# Shaping a minibinder against aspartate-semialdehyde dehydrogenase

Our target is a protein from Alphaproteobacteria annotated as aspartate-semialdehyde dehydrogenase, possibly a single domain of it.

Target sequence: MRALFILLALALSACSAADLRPADPAPTGLTPDAAGLQPAGTDLRIDFGRAQAGVIETVSRLLGSDPADIGTIEECGAGPVTTAYWDDALMLNFVDGDFRGWALVEPGLTAAGGLEAGTPPPSGVTMTETTLGREFEIDGVWALVEDGGPEITHVWSGIQCFFR

The site spans strands and loops, mixing hydrophobic side chains with acidic ones. We approach it with an 85-residue minibinder.

Starting binder: QLIFNFDASDVRPGPQGELPVKAEDGRRYYINLSKRKVKNENGETVYEYKAIVAYLDENDELVKVDGSVIVTASEDGTITVTVEQ

Predicted complex (target, then binder):
């Protein structure tokens, strides 16, 4: 009871999100951005360049499940790409055993810039036509609106197994 | 017409478009083959497969093939991409 009042006082001062961060519980969210992944409630990052096994283990713990699928696409234009996919969440791409890209292909997570698959693009973005459809970029995060729909179908940053 | 076959276990979610294949006409095609979860009319989650087929023109620029691209998923796990001209 006494400790709860102290925590409330710290929250009212808006002084320290760090004091209100969960110590170890799985964060409620994971925000992909132009440099990698930002778990909620911590200063720690999962940046591009980290080793594949450690990233998969950490992301699996944060999301509460192992990947539904891990596979390697050998015929990418950038060379072989290993992809780990978590259902209803996230794809991670690895090149030469290093974390190099991510993609959101389903609703669930929201990337930096407020970009989420299944939502309309922000107003005022400049679209570029590619063979994939219409694309736009905000601060190193890309989004695709495929032909026939007004909604974002894919959000990504980093290396992907595609050309355009 | 052009026909390309893929194993469904090799199709991954998301923008994956560098499956370069060489057709019998000697031209190299680039196939963006993807799947995503959708709800059917009964509210059940199923996969929808989608393909974009392109080639490099004389200026080395990607150009979508003319005609219809039809994607068929069979029960044996084969995904067939057909370009109807």
């Amino acid at each position: 009871m006494r400790a709860l009042f102290i925590l409330l006082a710290l929250a009212l001062s808006a002084c320290s999100a760090a004091d209100l961060r969960p110590a170890d519980p799985a964060p409620t969210g994971l925000t992909p951005d132009a440099a990698g992944l930002q778990p909620a409630g911590t200063d720690l990052r999962i940046d591009f360049g980290r080793a594949q096994a450690g990233v998969i283990e950490t992301v699996s713990r944060l999301l509460g499940s192992d990947p539904a699928d891990i596979g390697t696409i050998e015929e990418c234009g950038a060379g072989p790409v290993t992809t780990a996919y978590w259902d209803d969440a996230l794809m991670l791409n690895f090149v030469d055993g290093d974390f190099r890209g991510w993609a959101l292909v389903e609703p669930g997570l929201t990337a930096a810039g407020g970009l989420e698959a299944g939502t309309p693009p922000p107003s005022g973005v400049t679209m570029t036509e590619t063979t994939l459809g219409r694309e736009f970029e905000i601060d190193g995060v890309w989004a695709l609106v495929e032909d026939g729909g007004p909604e974002i179908t894919h959000v990504w940053s980093g290396i992907q197994c595609f050309f355009r | 017409q052009l026909i390309f076959n893929f194993d469904a276990s090799d199709v991954r979610p998301g923008p994956q478009g560098e499956l370069p294949v060489k057709a019998e006409d000697g031209r190299r095609y680039y196939i963006n083959l993807s799947k995503r979860k959708v709800k059917n009319e009964n509210g059940e989650t199923v996969y929808e497969y989608k393909a974009i087929v392109a080639y490099l023109d004389e200026n080395d620029e990607l150009v979508k093939v003319d005609g219809s691209v039809i994607v068929t998923a069979s029960e044996d796990g084969t995904i067939t991409v057909t370009v109807e001209q």

Every structure and every effect on binding here comes from computation, not experiment. In each round, a script makes one or more swaps in the template, the best design so far.

## Round 1: E18W

The binder's loop residue Glu18 hydrogen-bonds to the backbone of target Gly77 and rests against Phe162 and Phe163. Would trading the template for the E18W variant improve our design?

Result: No, a setback is predicted. The binder can no longer be placed reliably on the target. Tryptophan may be too bulky for this spot.

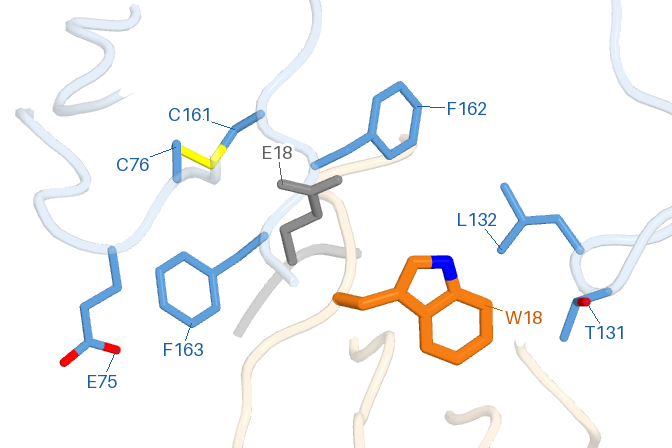
E18W near target Glu75, Phe162 and Phe163, with the old side chain gray, the new one orange and target residues blue. Here and below, any dashes link polar atoms that lie close in one sampled model; the text goes by what most predictions agree on, which may be fewer bonds.

## Round 2: P13V

Pro13, in a binder loop, lies against target Tyr85. Should we expect P13V to boost binding?

Result: No, expect no real change. Valine, also small and nonpolar, keeps the Tyr85 contact, which may be enough. Binder Asn32 and Leu62 lose touch with target Leu132 and Thr131, respectively, at no apparent cost. The template stays.

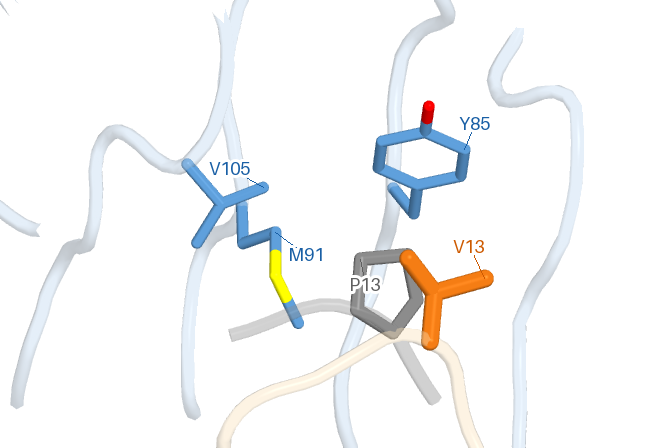
P13V beside target Tyr85, Met91 and Val105.

## Round 3: E18S

Return to binder Glu18, which touches target Gly77, Phe162 and Phe163. Does E18S sacrifice predicted binding strength?

Result: No, computed strength is preserved, and we keep the template. Serine only grazes target Glu75 and Phe163. Meanwhile, binder Leu19 gains a backbone hydrogen bond with target Glu75, and binder Arg36 a salt bridge with target Glu146. Glutamate seems dispensable, perhaps because these contacts compensate.

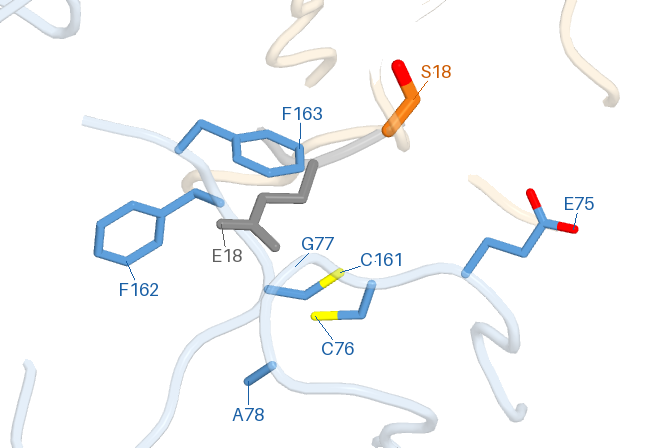
E18S among target Glu75, Gly77, Phe162 and Phe163.

## Round 4: L62N

Leu62, on a binder strand, meets target Thr131, Phe163 and Arg164. Is the L62N variant predicted to bind more tightly than the template?

Result: No, modelled binding is essentially unchanged, so the swap is set aside. Asparagine still touches Thr131 and Phe163, and hydrogen-bonds to the Arg164 backbone. That bond may offset the loss of nonpolar surface.

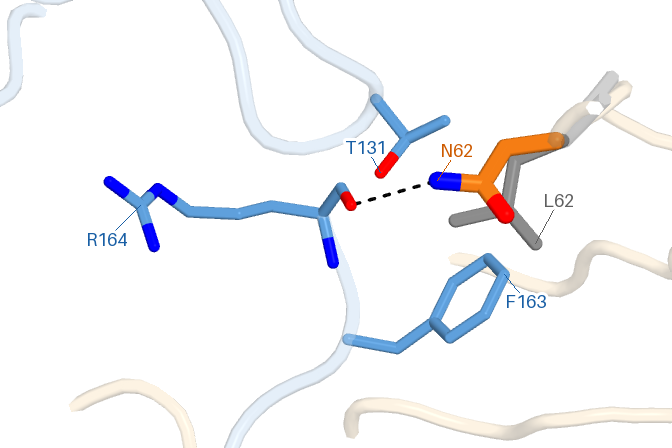
L62N beside target Thr131, Phe163 and Arg164.

## Round 5: Q16M

The binder's strand residue Gln16 leans on target Ile73. Would adopting Q16M improve our design?

Result: No, the prediction is a lateral change, and the template stands. Methionine leaves Ile73 and just brushes target Cys161, while binder Leu62 loses target Thr131. Added hydrophobicity probably offers little unless it finds a surface to cover.

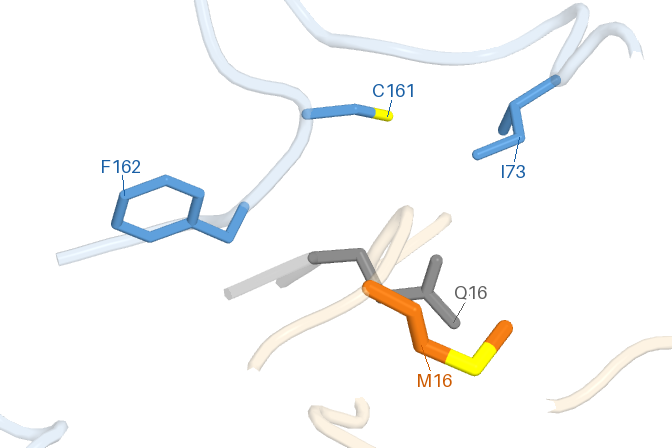
Q16M near target Ile73, Cys161 and Phe162.

## Round 6: G17P and E18A

Gly17, in a binder strand, forms a backbone-to-backbone hydrogen bond with target Cys161. Its neighbor Glu18 touches target Gly77, Phe162 and Phe163. Should we expect G17P with E18A to boost binding?

Result: No, expect a decline. No convincing complex emerges, and both swaps are dropped. Proline restricts the backbone and lacks an amide hydrogen, so it may disrupt the Cys161 pairing. Since position 18 tolerates serine, proline is the likelier culprit, though neither swap is tested alone.

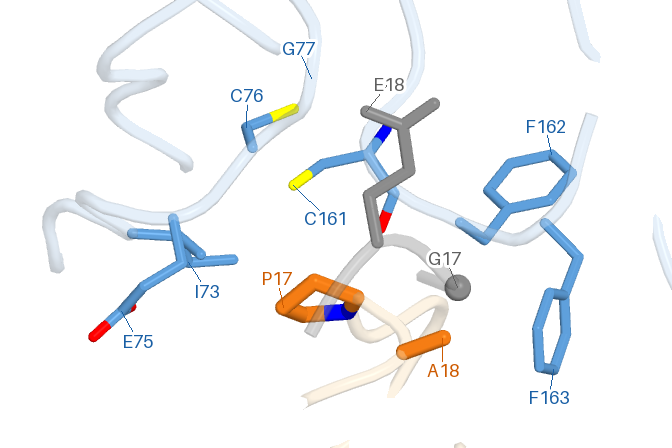
G17P and E18A near target Gly77, Cys161, Phe162 and Phe163.

## Round 7: R12S

Arg12, in a binder loop, forms a salt bridge with target Asp69 and lies along Gly71 and Ile73. Does R12S sacrifice modelled binding strength?

Result: Yes, predicted strength is sacrificed, and the binder's placement becomes uncertain. Serine has neither arginine's charge nor its reach, and probably leaves this target strand uncovered.

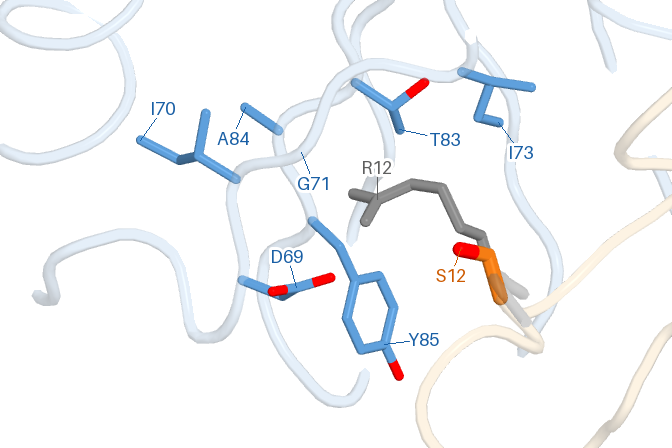
R12S facing target Asp69, Gly71, Ile73 and Tyr85.

## Round 8: P13I

Binder Pro13 still rests on target Tyr85. Does the P13I variant bind more tightly than the template in the model?

Result: No, predicted binding is about the same, so proline stays. Isoleucine holds Tyr85, while binder Asn32 loses target Leu132. Like valine, it seems to supply an equivalent nonpolar contact.

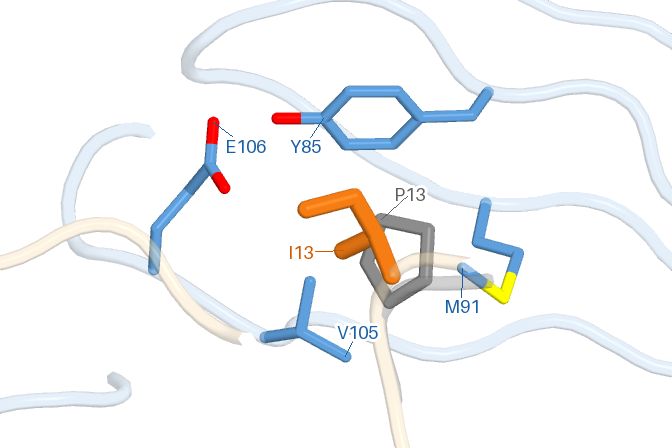
P13I beside target Tyr85, Met91, Val105 and Glu106.

## Round 9: K64Y

Lys64, on a binder strand, touches target Thr131 and pairs its charge with Asp147. Would the K64Y variant make a better template?

Result: No, it is a computed setback, with no dependable bound arrangement. A rigid, neutral ring may suit this acidic edge less well than a flexible, positive lysine.

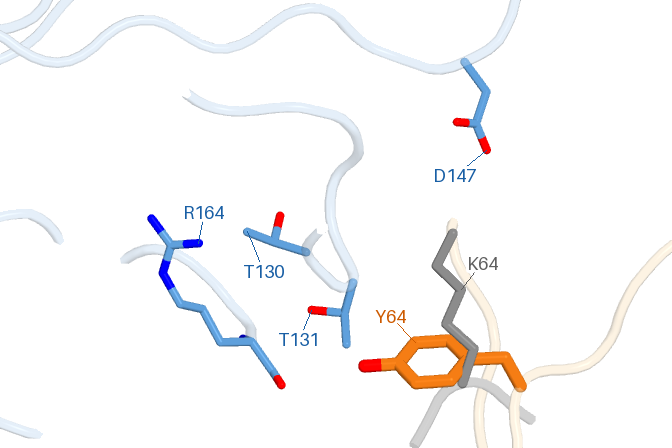
K64Y near target Thr131, Asp147 and Arg164.

## Round 10: R12M and K37R

Binder Arg12 bridges to target Asp69 and touches Gly71 and Ile73. Lys37, on a binder strand, forms salt bridges with target Asp87 and Asp88. Should we expect R12M with K37R to strengthen binding?

Result: No, expect it to weaken. The model cannot settle on a complex, and the starting design remains our template. Methionine removes a charge and arginine reshapes one, but we cannot tell which matters.

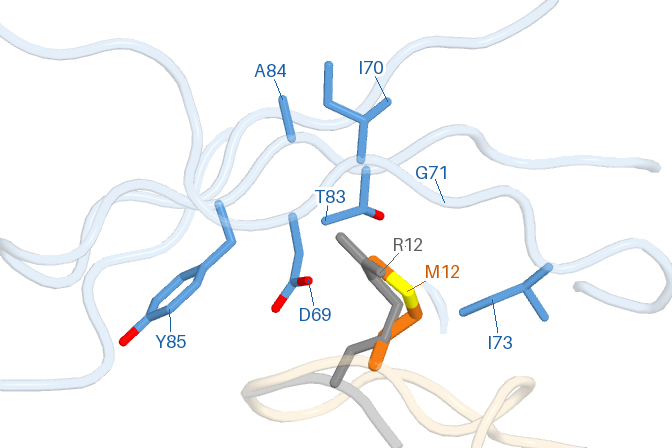
R12M facing target Asp69, Gly71, Ile73 and Tyr85.

## Round 11: R12F and L62Y

Binder Arg12 contacts target Asp69, Gly71 and Ile73, while binder Leu62 contacts target Thr131, Phe163 and Arg164. Does combining R12F and L62Y sacrifice predicted strength?

Result: No, predicted strength improves greatly, and both swaps enter the template. Phe12 gives up the salt bridge but nestles against target Asp69, Ile70, Gly71, Thr83, Tyr85 and Met91. Tyr62 meets target Phe163, and binder Pro15 now reaches target Leu132. An aromatic ring covering this partly hydrophobic patch at position 12 is a plausible explanation, but the gain belongs to the pair.

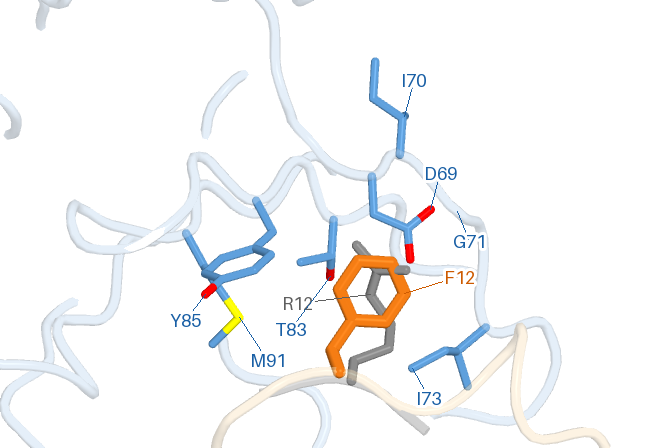
R12F among target Asp69, Ile70, Thr83, Tyr85 and Met91.

## Round 12: L19A

Leu19, in a binder loop, lies against target Glu75. Is the L19A variant expected to bind more tightly than the template?

Result: Yes, tighter binding is predicted, and L19A is carried forward. Alanine still touches Glu75. Binder Pro15 and Glu18 both lose target Phe162, and Glu18 also loses its bond to target Gly77. These contacts do not explain the gain, though a smaller nonpolar group may sit more comfortably beside a charged residue.

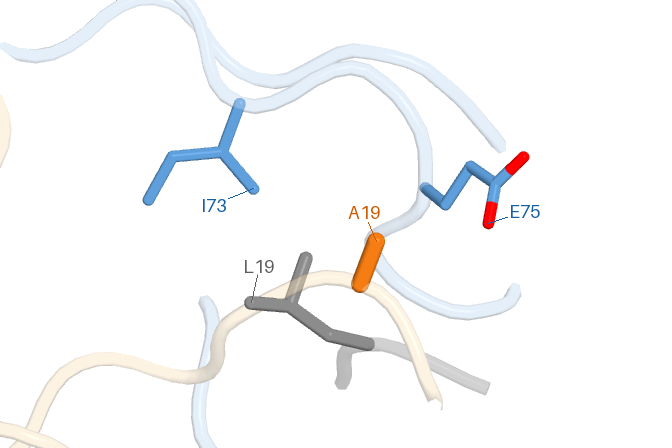
L19A beside target Ile73 and Glu75.

## Round 13: P13L

In this template, binder Pro13 touches target Val105 as well as Tyr85. Would switching to P13L improve our design?

Result: No, a setback is predicted, so proline remains. Leucine keeps both contacts, but binder Phe12 loses target Asp69 and Tyr85. Leucine's shape may nudge that ring out of place. Valine and isoleucine are tolerated beside Arg12, so the difference could lie in either the side chain or the template.

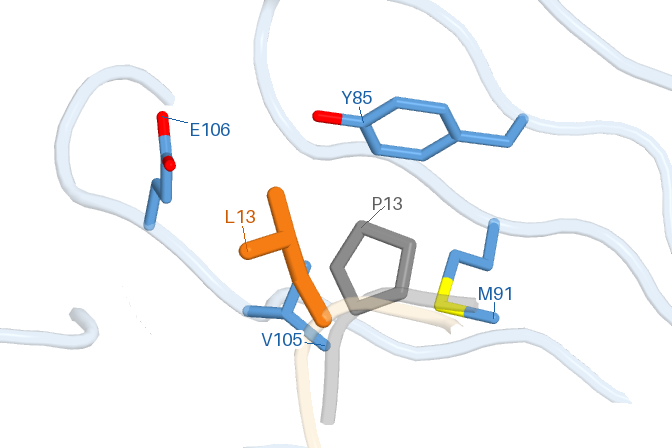
P13L beside target Tyr85, Met91, Val105 and Glu106.

## Round 14: P15I

Pro15, in a binder strand, sits against target Leu132 and His154. Should we expect P15I to boost binding?

Result: Yes, a boost is predicted, and P15I joins the template. Isoleucine keeps both partners and adds target Phe162, probably filling this largely hydrophobic spot better. Binder Arg36 gains a salt bridge with target Glu146, and binder Lys37 settles against target Glu106. In exchange, binder Pro13 leaves target Val105, and binder Gln16 loses a hydrogen bond to target Thr83.

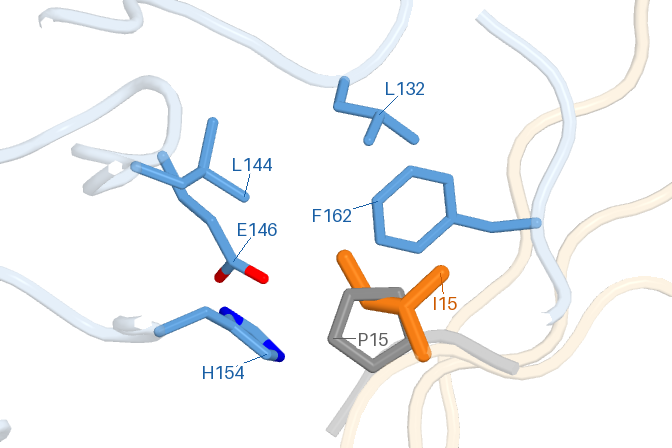
P15I among target Leu132, Leu144, His154 and Phe162.

## Round 15: K37H

Binder Lys37 now forms salt bridges with target Asp87, Asp88 and Glu106. Does K37H sacrifice computed binding strength?

Result: Yes, predicted strength falls, and lysine stays. Histidine touches and hydrogen-bonds to Glu106, but the salt bridges disappear. Shorter and mostly neutral, it probably serves this acidic cluster poorly. A new contact between binder Arg36 and target His154 does not make up the loss.

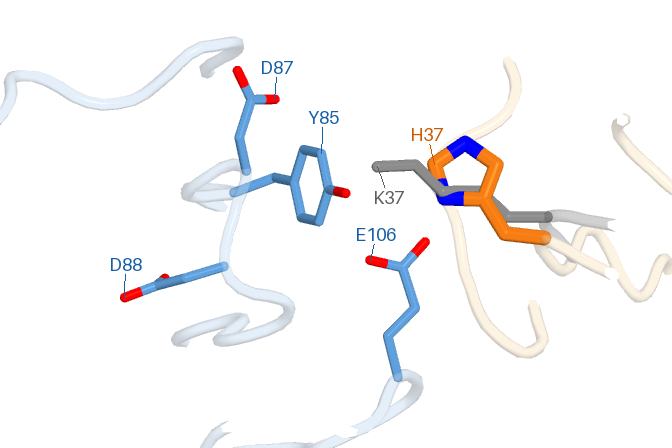
K37H near target Asp87, Asp88 and Glu106.

## Round 16: F12M

Binder Phe12 covers target Asp69, Ile70, Gly71, Thr83, Tyr85 and Met91. Is the F12M variant predicted to bind more tightly than the template?

Result: No, computed binding is essentially unchanged, and phenylalanine stays. Methionine loses Ile70 and Gly71 but holds the rest. Binder Pro13 gains target Met91, while binder Arg36 loses its bridge to target Glu146. Nonpolar bulk seems sufficient here without a ring. The round 10 decline may therefore reflect K37R or the earlier template.

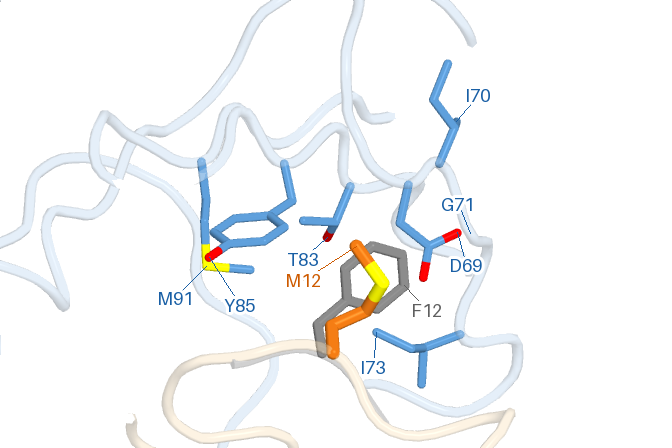
F12M among target Asp69, Thr83, Tyr85 and Met91.

## What this target wants

The best design carries R12F, P15I, L19A and L62Y. It is predicted to bind far better than the start, with a confidently modelled interface.

Final binder: QLIFNFDASDVFPGIQGEAPVKAEDGRRYYINLSKRKVKNENGETVYEYKAIVAYLDENDEYVKVDGSVIVTASEDGTITVTVEQ

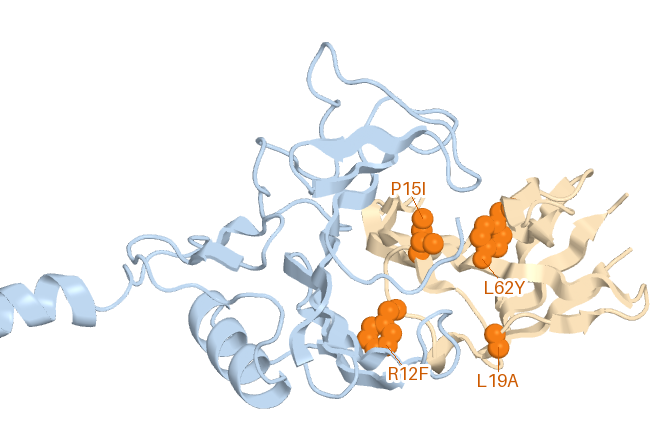
The final complex, with the target pale blue, the binder pale orange and side chains that differ from the start as orange spheres.

The predictions favor a large nonpolar side chain at binder position 12, phenylalanine or methionine, against target Thr83, Tyr85 and Met91. Both fare well alongside binder Tyr62 on target Phe163, although that tyrosine's own contribution is unknown. Isoleucine is favored over proline at position 15, against target Leu132, His154 and Phe162, and alanine over leucine at position 19, beside target Glu75.

Around these, the predictions favor keeping binder Lys37 at the target's acidic cluster of Asp87, Asp88 and Glu106, and probably binder Gly17 for its backbone bond to target Cys161. Lysine is also preferred to tyrosine at position 64, even though the final model shows it touching only target Thr131, without its original salt bridge.

The binder swaps to avoid, by these predictions, are serine at 12, leucine at 13 beside Phe12, tryptophan at 18, histidine at 37, tyrosine at 64 and, less certainly, proline at 17 and arginine at 37.